# Substitutions in a minibinder against a Streptomyces DF family (seleno)protein

The surface this binder covers is mostly loop, with hydrophobic side chains and exposed backbone bordered by charged residues. It belongs to a DF family (seleno)protein from an unclassified Streptomyces, and the 67-residue minibinder lays its first and third helices across it.

Target sequence, possibly one domain of the protein: MNVEVLVIPDCPHSEPAAARVRQVLTELGLDDVEVSTRVITDQVQAERTGFTGSPTLLIDGHDPFTEPGRQAGLACRVYRTPDGFSGLPSPGQLRQALTSEPSQTRGDTRTGRVHEGKHGP

Starting binder: SKDEIFVSNLIGELDYIIDWYEENGVDKKGLRSAKKLRKKYKEKKRKKTANKQEMMKDFIEFLESLQ

Folding the sequences together gives this model.
Amino acid sequence: MNVEVLVIPDCPHSEPAAARVRQVLTELGLDDVEVSTRVITDQVQAERTGFTGSPTLLIDGHDPFTEPGRQAGLACRVYRTPDGFSGLPSPGQLRQALTSEPSQTRGDTRTGRVHEGKHGP
Amino acid sequence: SKDEIFVSNLIGELDYIIDWYEENGVDKKGLRSAKKLRKKYKEKKRKKTANKQEMMKDFIEFLESLQ
Repeated sequence: MNVEVLVIPDCPHSEPAAARVRQVLTELGLDDVEVSTRVITDQVQAERTGFTGSPTLLIDGHDPFTEPGRQAGLACRVYRTPDGFSGLPSPGQLRQALTSEPSQTRGDTRTGRVHEGKHGP
Repeated sequence: SKDEIFVSNLIGELDYIIDWYEENGVDKKGLRSAKKLRKKYKEKKRKKTANKQEMMKDFIEFLESLQ
């Protein structure tokens, strides 16, 4: 499993996002998962990576927080959390995203994930 | 231009937030704040006074005010 934090250079939430991801990984016993930061500098790069604002999280190349109507682009990212809109996903949202079934292959044995974002399939 | 693209994208984020509030909404204070910021950004875009760093700070401050 690979986790990337996609950011723009001036976003104040870049470091807090990475820190929260690492904290949640430690709580899950996934300390060997690497968390990398990747800087997005232009609109074309944003579109190619699925970057919908800083910070965007990719788990194995996929954004677990994608919503209809969001466009790729250089922007600030908005997360809908249980406490309202935020610039960071909640720890609970991160736990769910990091324990949801990988789209491929690892034979996940600890699946308790619920797909109940916004009327998820 | 980079600043024009950035301000347009932030206006789009505010459109998303506003649409959500209007569709689901009981947070009238958050809705008013979102509309006020969107108006501010539309003016900055029209006057070509948009500054990415300033707008990003304002946007994050706005999001924090919703908590």

All structures and binding effects here are computed predictions, not experimental findings. Each mutant is made from the running best and compared with it.

## 1. E13Q, W20E, Y41F, Q53K

This mutant shows essentially unchanged predicted binding, so the starting design stays. Binder Q13 trades a salt bridge with target R70 for a hydrogen bond to the target's C76 backbone, while binder E20 forms a salt bridge with target R80. The other substitutions make little or no contact. Gains and losses may cancel.

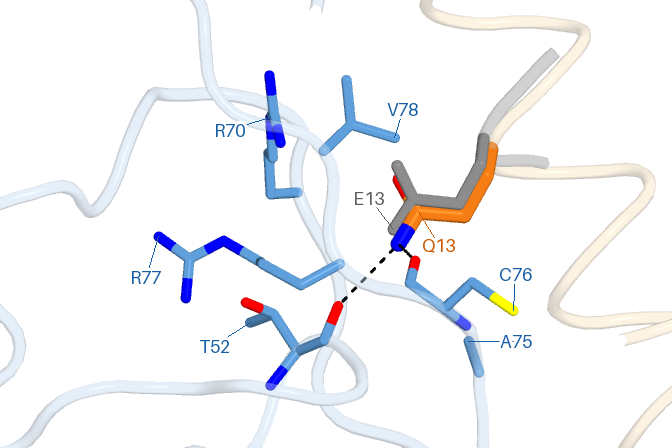
E13Q, with the old side chain gray, the new one orange, and target residues including R70 and C76 blue. Each close-up shows one of several predicted models, with close polar atoms joined by dashes; only those that persist from model to model count as bonds in the text.

## 2. I5Q, F6V, I17F, W20E

Predicted affinity for this set is severely compromised. In the running best, these positions cover target Q43, I8, L74, A75, V78, R80 and F85. The mutant cannot be placed reliably on the target, so disrupted hydrophobic packing is only a plausible explanation.

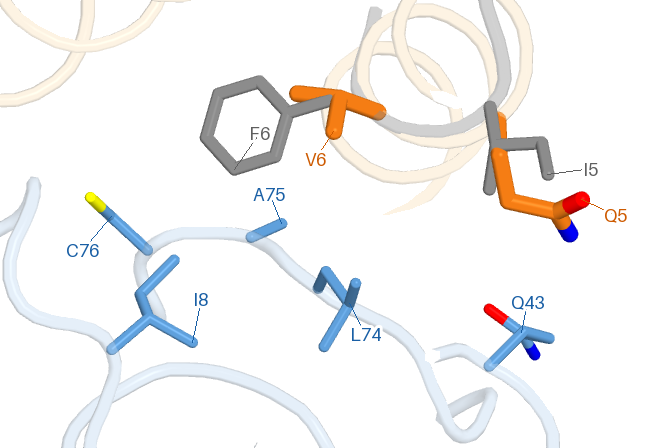
F6V and I5Q beside target I8, Q43, L74 and A75.

## 3. L66Y

It would seem that L66Y leaves predicted affinity lower. The leucine only grazes target D83 and F85, and the tyrosine makes no lasting contact. Binder M56 loses target D10 while binder L63 gains target F85, but these shifts do not clearly explain the drop.

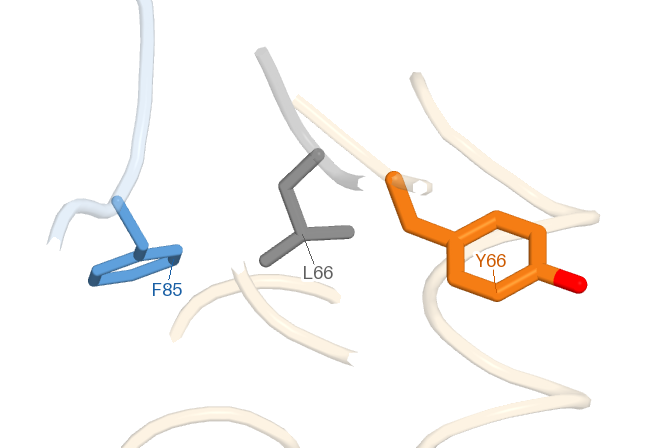
L66Y beside target F85.

## 4. F6L, N9L, Y16W, E64R

Against this target, the combination is computed to be unfavorable. Binder L6 keeps only target A75 from the patch that phenylalanine covers. The other substitutions remove hydrogen bonds to target Q43, the L74 backbone, E67, R80 and H13. The new packing probably cannot repay those losses.

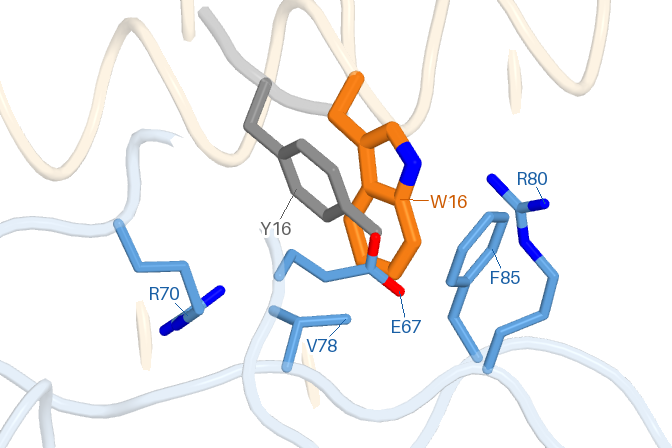
Y16W among target E67, V78, R80 and F85.

## 5. K2L, L10Q, E13Q, L66Y

This mutant shows improved predicted binding and becomes the running best. Binder Q10 adds a hydrogen bond to the target's C76 backbone, which a leucine side chain cannot make. Binder Q13 replaces its salt bridge with hydrogen bonds to target R70 and the backbone of T52 and V78. Binder L2 and Y66 make little or no contact.

An amide both donates and accepts hydrogen bonds, which suits exposed loop backbone. The glutamines are therefore likely contributors, though neither is tested alone. L66Y is carried forward too, despite faring worse by itself.

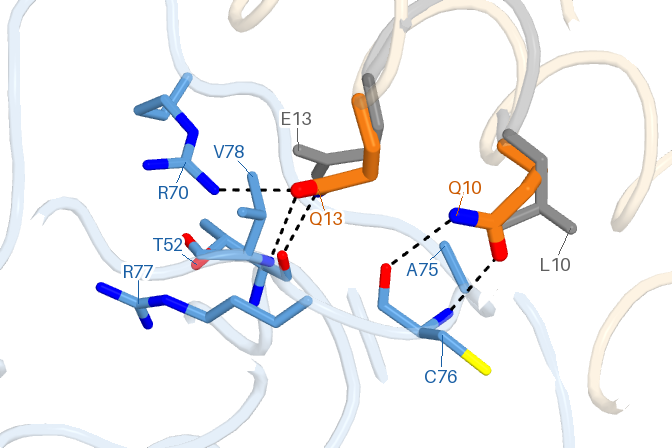
E13Q and L10Q with target T52, R70, C76 and V78.

## 6. F59Y

Modelled affinity for F59Y is compromised. Both rings rest against target C76, so the contacts do not explain the difference. The added hydroxyl may be buried without a partner.

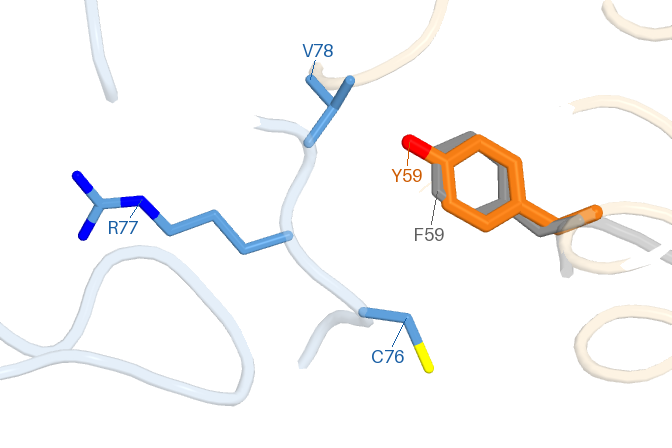
F59Y near target C76, R77 and V78.

## 7. F6L, Y16I, I17V, L63K

These substitutions appear to leave predicted affinity far lower. Binder L6 loses target I8 and A75, and binder I16 cannot make tyrosine's hydrogen bonds to target E67 and R80. Binder V17 keeps its partners, while K63 moves from target F85 to H13. Losing the aromatic side chains may account for much of the cost.

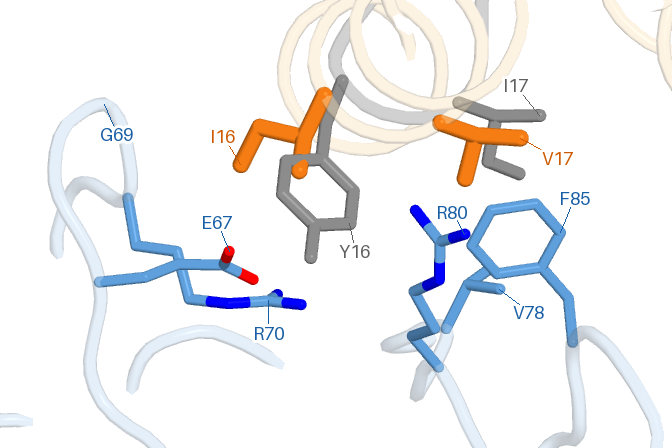
Y16I and I17V with target E67, R70, V78, R80 and F85.

## 8. F6E, N9T, Y16W, Q67S

The prediction for this set is unfavorable. Binder E6 brings a charge to a hydrophobic patch and retains only target L74. Binder T9, W16 and S67 all lose their predecessors' hydrogen bonds. The tryptophan packs broadly, reaching target Y79, but apparently not well enough to compensate.

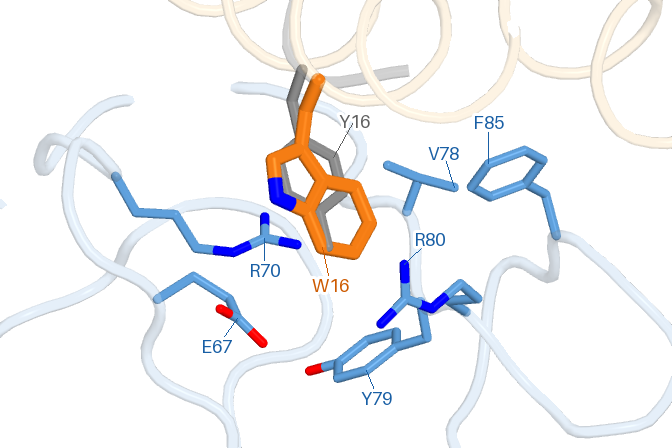
Y16W against target E67, R70, Y79, R80 and F85.

## 9. L2I, I17Y, F59L, L63I

This mutant shows sharply reduced predicted binding. Binder Y17 gains hydrogen bonds to target R70 and the V78 backbone, but neighboring binder Y16 loses its bond to target R80 and its packing against V78 and F85. The larger ring may be displacing its neighbor. Binder L59 and I63 also repack, while I2 stays marginal, so the cause is not isolated.

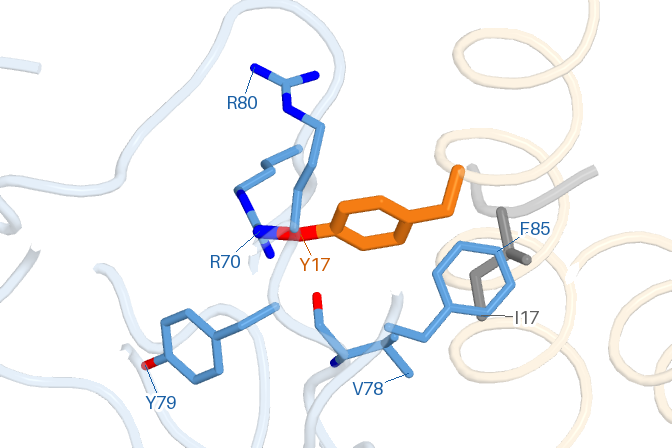
I17Y among target R70, V78, R80 and F85.

## 10. V7A, W20Y, Y21L, K44L

Predicted affinity for this set is improved, and all four substitutions join the running best. Binder Y20 still lies against target R80 and F85, and binder L21 still meets F85. Binder A7 and L44 sit outside the interface. Smaller side chains may fit better around target F85, which binder Y66 now reaches, or the fold itself may benefit.

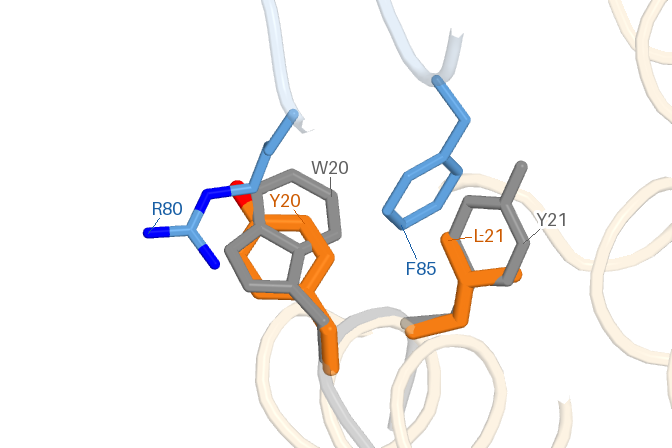
W20Y and Y21L beside target R80 and F85.

## 11. F62L

It would seem that F62L leaves predicted affinity higher, and it is carried forward. Neither side chain has a steady contact with the target, but binder F59 and L63 both regain target V78. The effect is probably indirect, with the smaller residue letting helix 3 settle against the target.

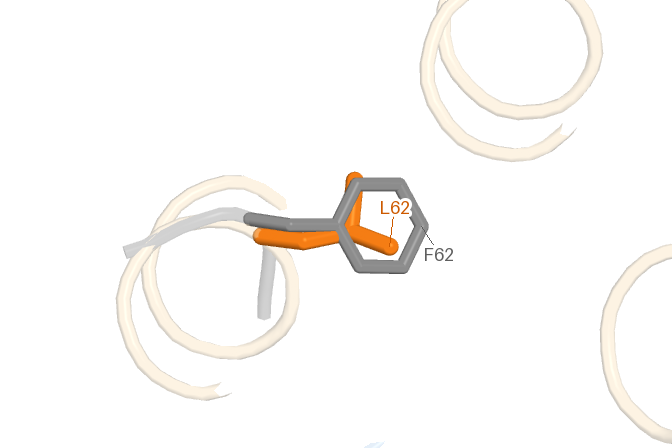
F62L, with no target residue close enough to be drawn.

## 12. N9E, I17L, F59I, Q67E

Against the target, this combination is modelled as strongly unfavorable. Binder E9 loses the hydrogen bonds to target Q43 and the L74 backbone, perhaps because a carboxylate lacks asparagine's donor. Binder I59 loses target V78, and binder E67 bonds to target S86 instead of the F85 backbone. Binder L17 keeps the same partners.

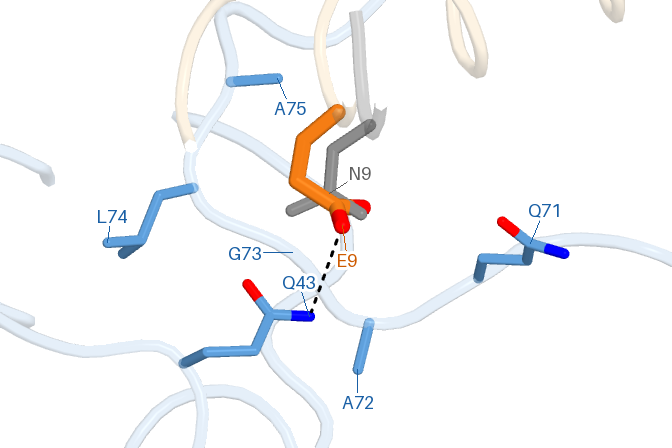
N9E with target Q43, G73 and L74.

## 13. I5K, Q13M, Q53F, Q67L

This mutant shows greatly reduced computed binding. Replacing the glutamines with nonpolar residues removes hydrogen bonds to target R70 and D10 and to the backbone of T52, V78 and F85. Binder K5 also leaves target Q43, as does the hydrogen bond from binder N9. Packing seems a poor replacement for these polar contacts.

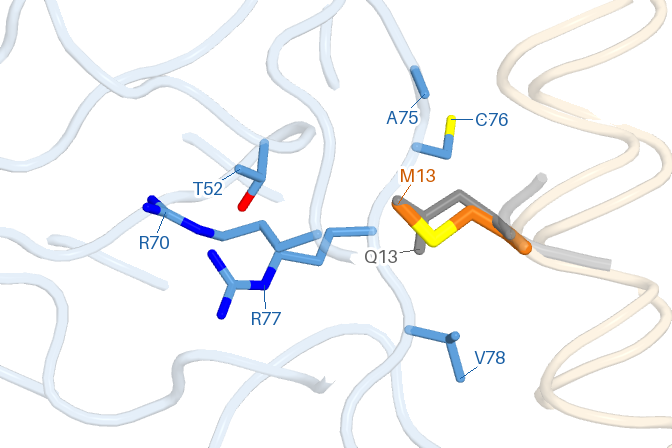
Q13M with target T52, R70, R77 and V78.

## 14. I17H

Expected affinity for I17H is severely compromised. Histidine still touches target V78 and F85, but a polar ring probably suits that hydrophobic spot poorly. The disturbance also spreads: binder Q13 loses target R77 and its bond to the V78 backbone, and binder F59 loses V78 as well.

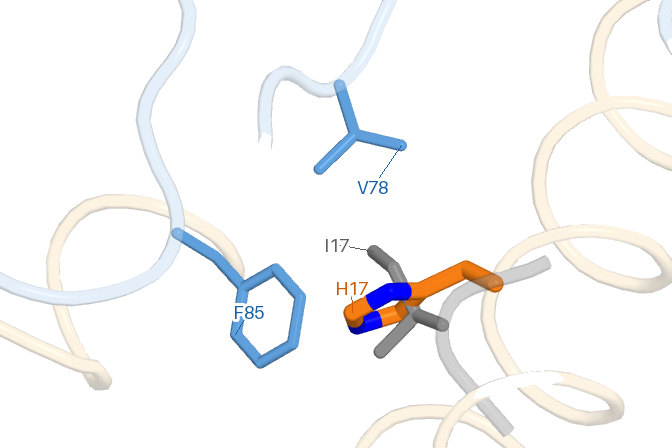
I17H beside target V78 and F85.

## 15. Q13R

Q13R appears to leave predicted affinity lower. Arginine keeps the hydrogen bond to the target's T52 backbone and adds one to that of Q71, but gives up those to target R70 and V78. It may be too long for the site, and its positive charge may be unwelcome near R70.

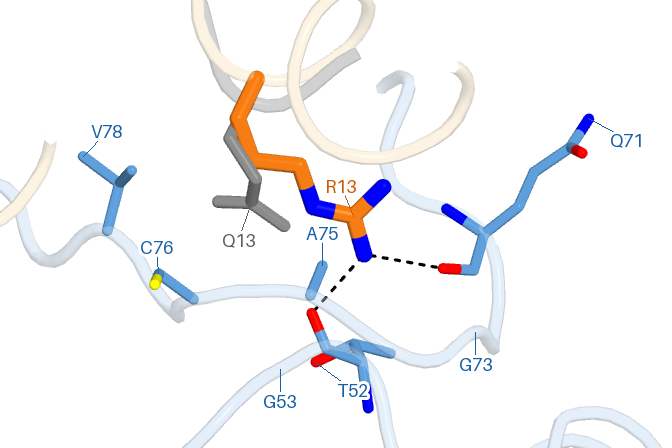
Q13R among target T52, Q71, A75 and V78.

## 16. L2K, L21A, K52V, L63S

The computed effect of this set is strongly unfavorable. Binder K2 loses target L74, and binder S63 exchanges packing against target V78 for glancing contacts. Binder A21 still reaches target F85, and position 52 has little contact either way. Stripping out the leucines probably costs hydrophobic burial.

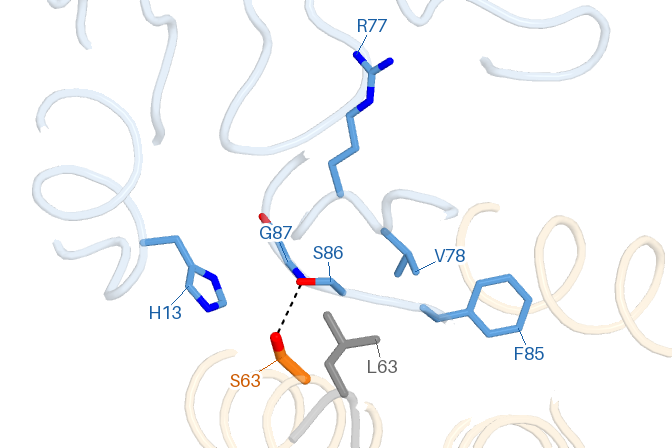
L63S near target H13, V78, F85 and S86.

## What this target wants from a binder

The overall best is mutant 11, predicted to bind far better than the start. It carries K2L, V7A, L10Q, E13Q, W20Y, Y21L, K44L, F62L and L66Y.

Final binder: SLDEIFASNQIGQLDYIIDYLEENGVDKKGLRSAKKLRKKYKELKRKKTANKQEMMKDFIELLESYQ

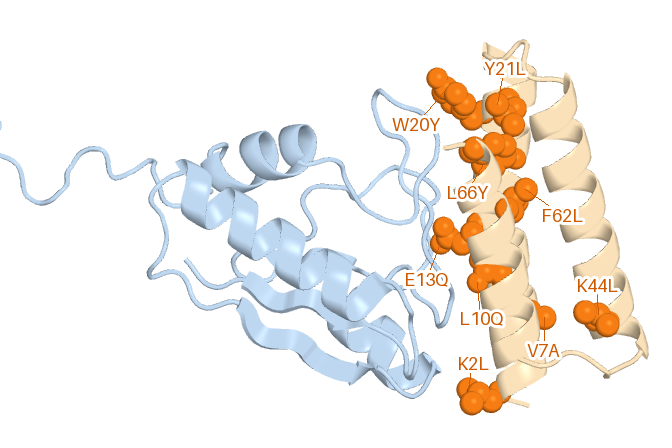
The final complex, with the target pale blue, the binder pale orange, and side chains that differ from the start as orange spheres.

The predictions favor neutral amides along binder helix 1, where N9, Q10 and Q13 hydrogen bond to the target's loop backbone. Binder Y16 adds bonds to target E67 and R80, and binder Q53 and Q67 secure target D10 and the F85 backbone.

Around those bonds, they favor well-fitted hydrophobic packing: binder F6 on target I8, L74 and A75; binder I17, F59 and L63 around target V78; and binder Y20 and L21 on target F85. Behind the interface, leucine is preferred to phenylalanine at binder position 62.

Single substitutions argue against histidine at binder position 17, arginine at 13 and tyrosine at 59. Combined substitutions suggest, less firmly, avoiding smaller residues at 6, polar ones at 63, and anything that trades the hydrogen bonds at 9, 13 or 16 for packing alone.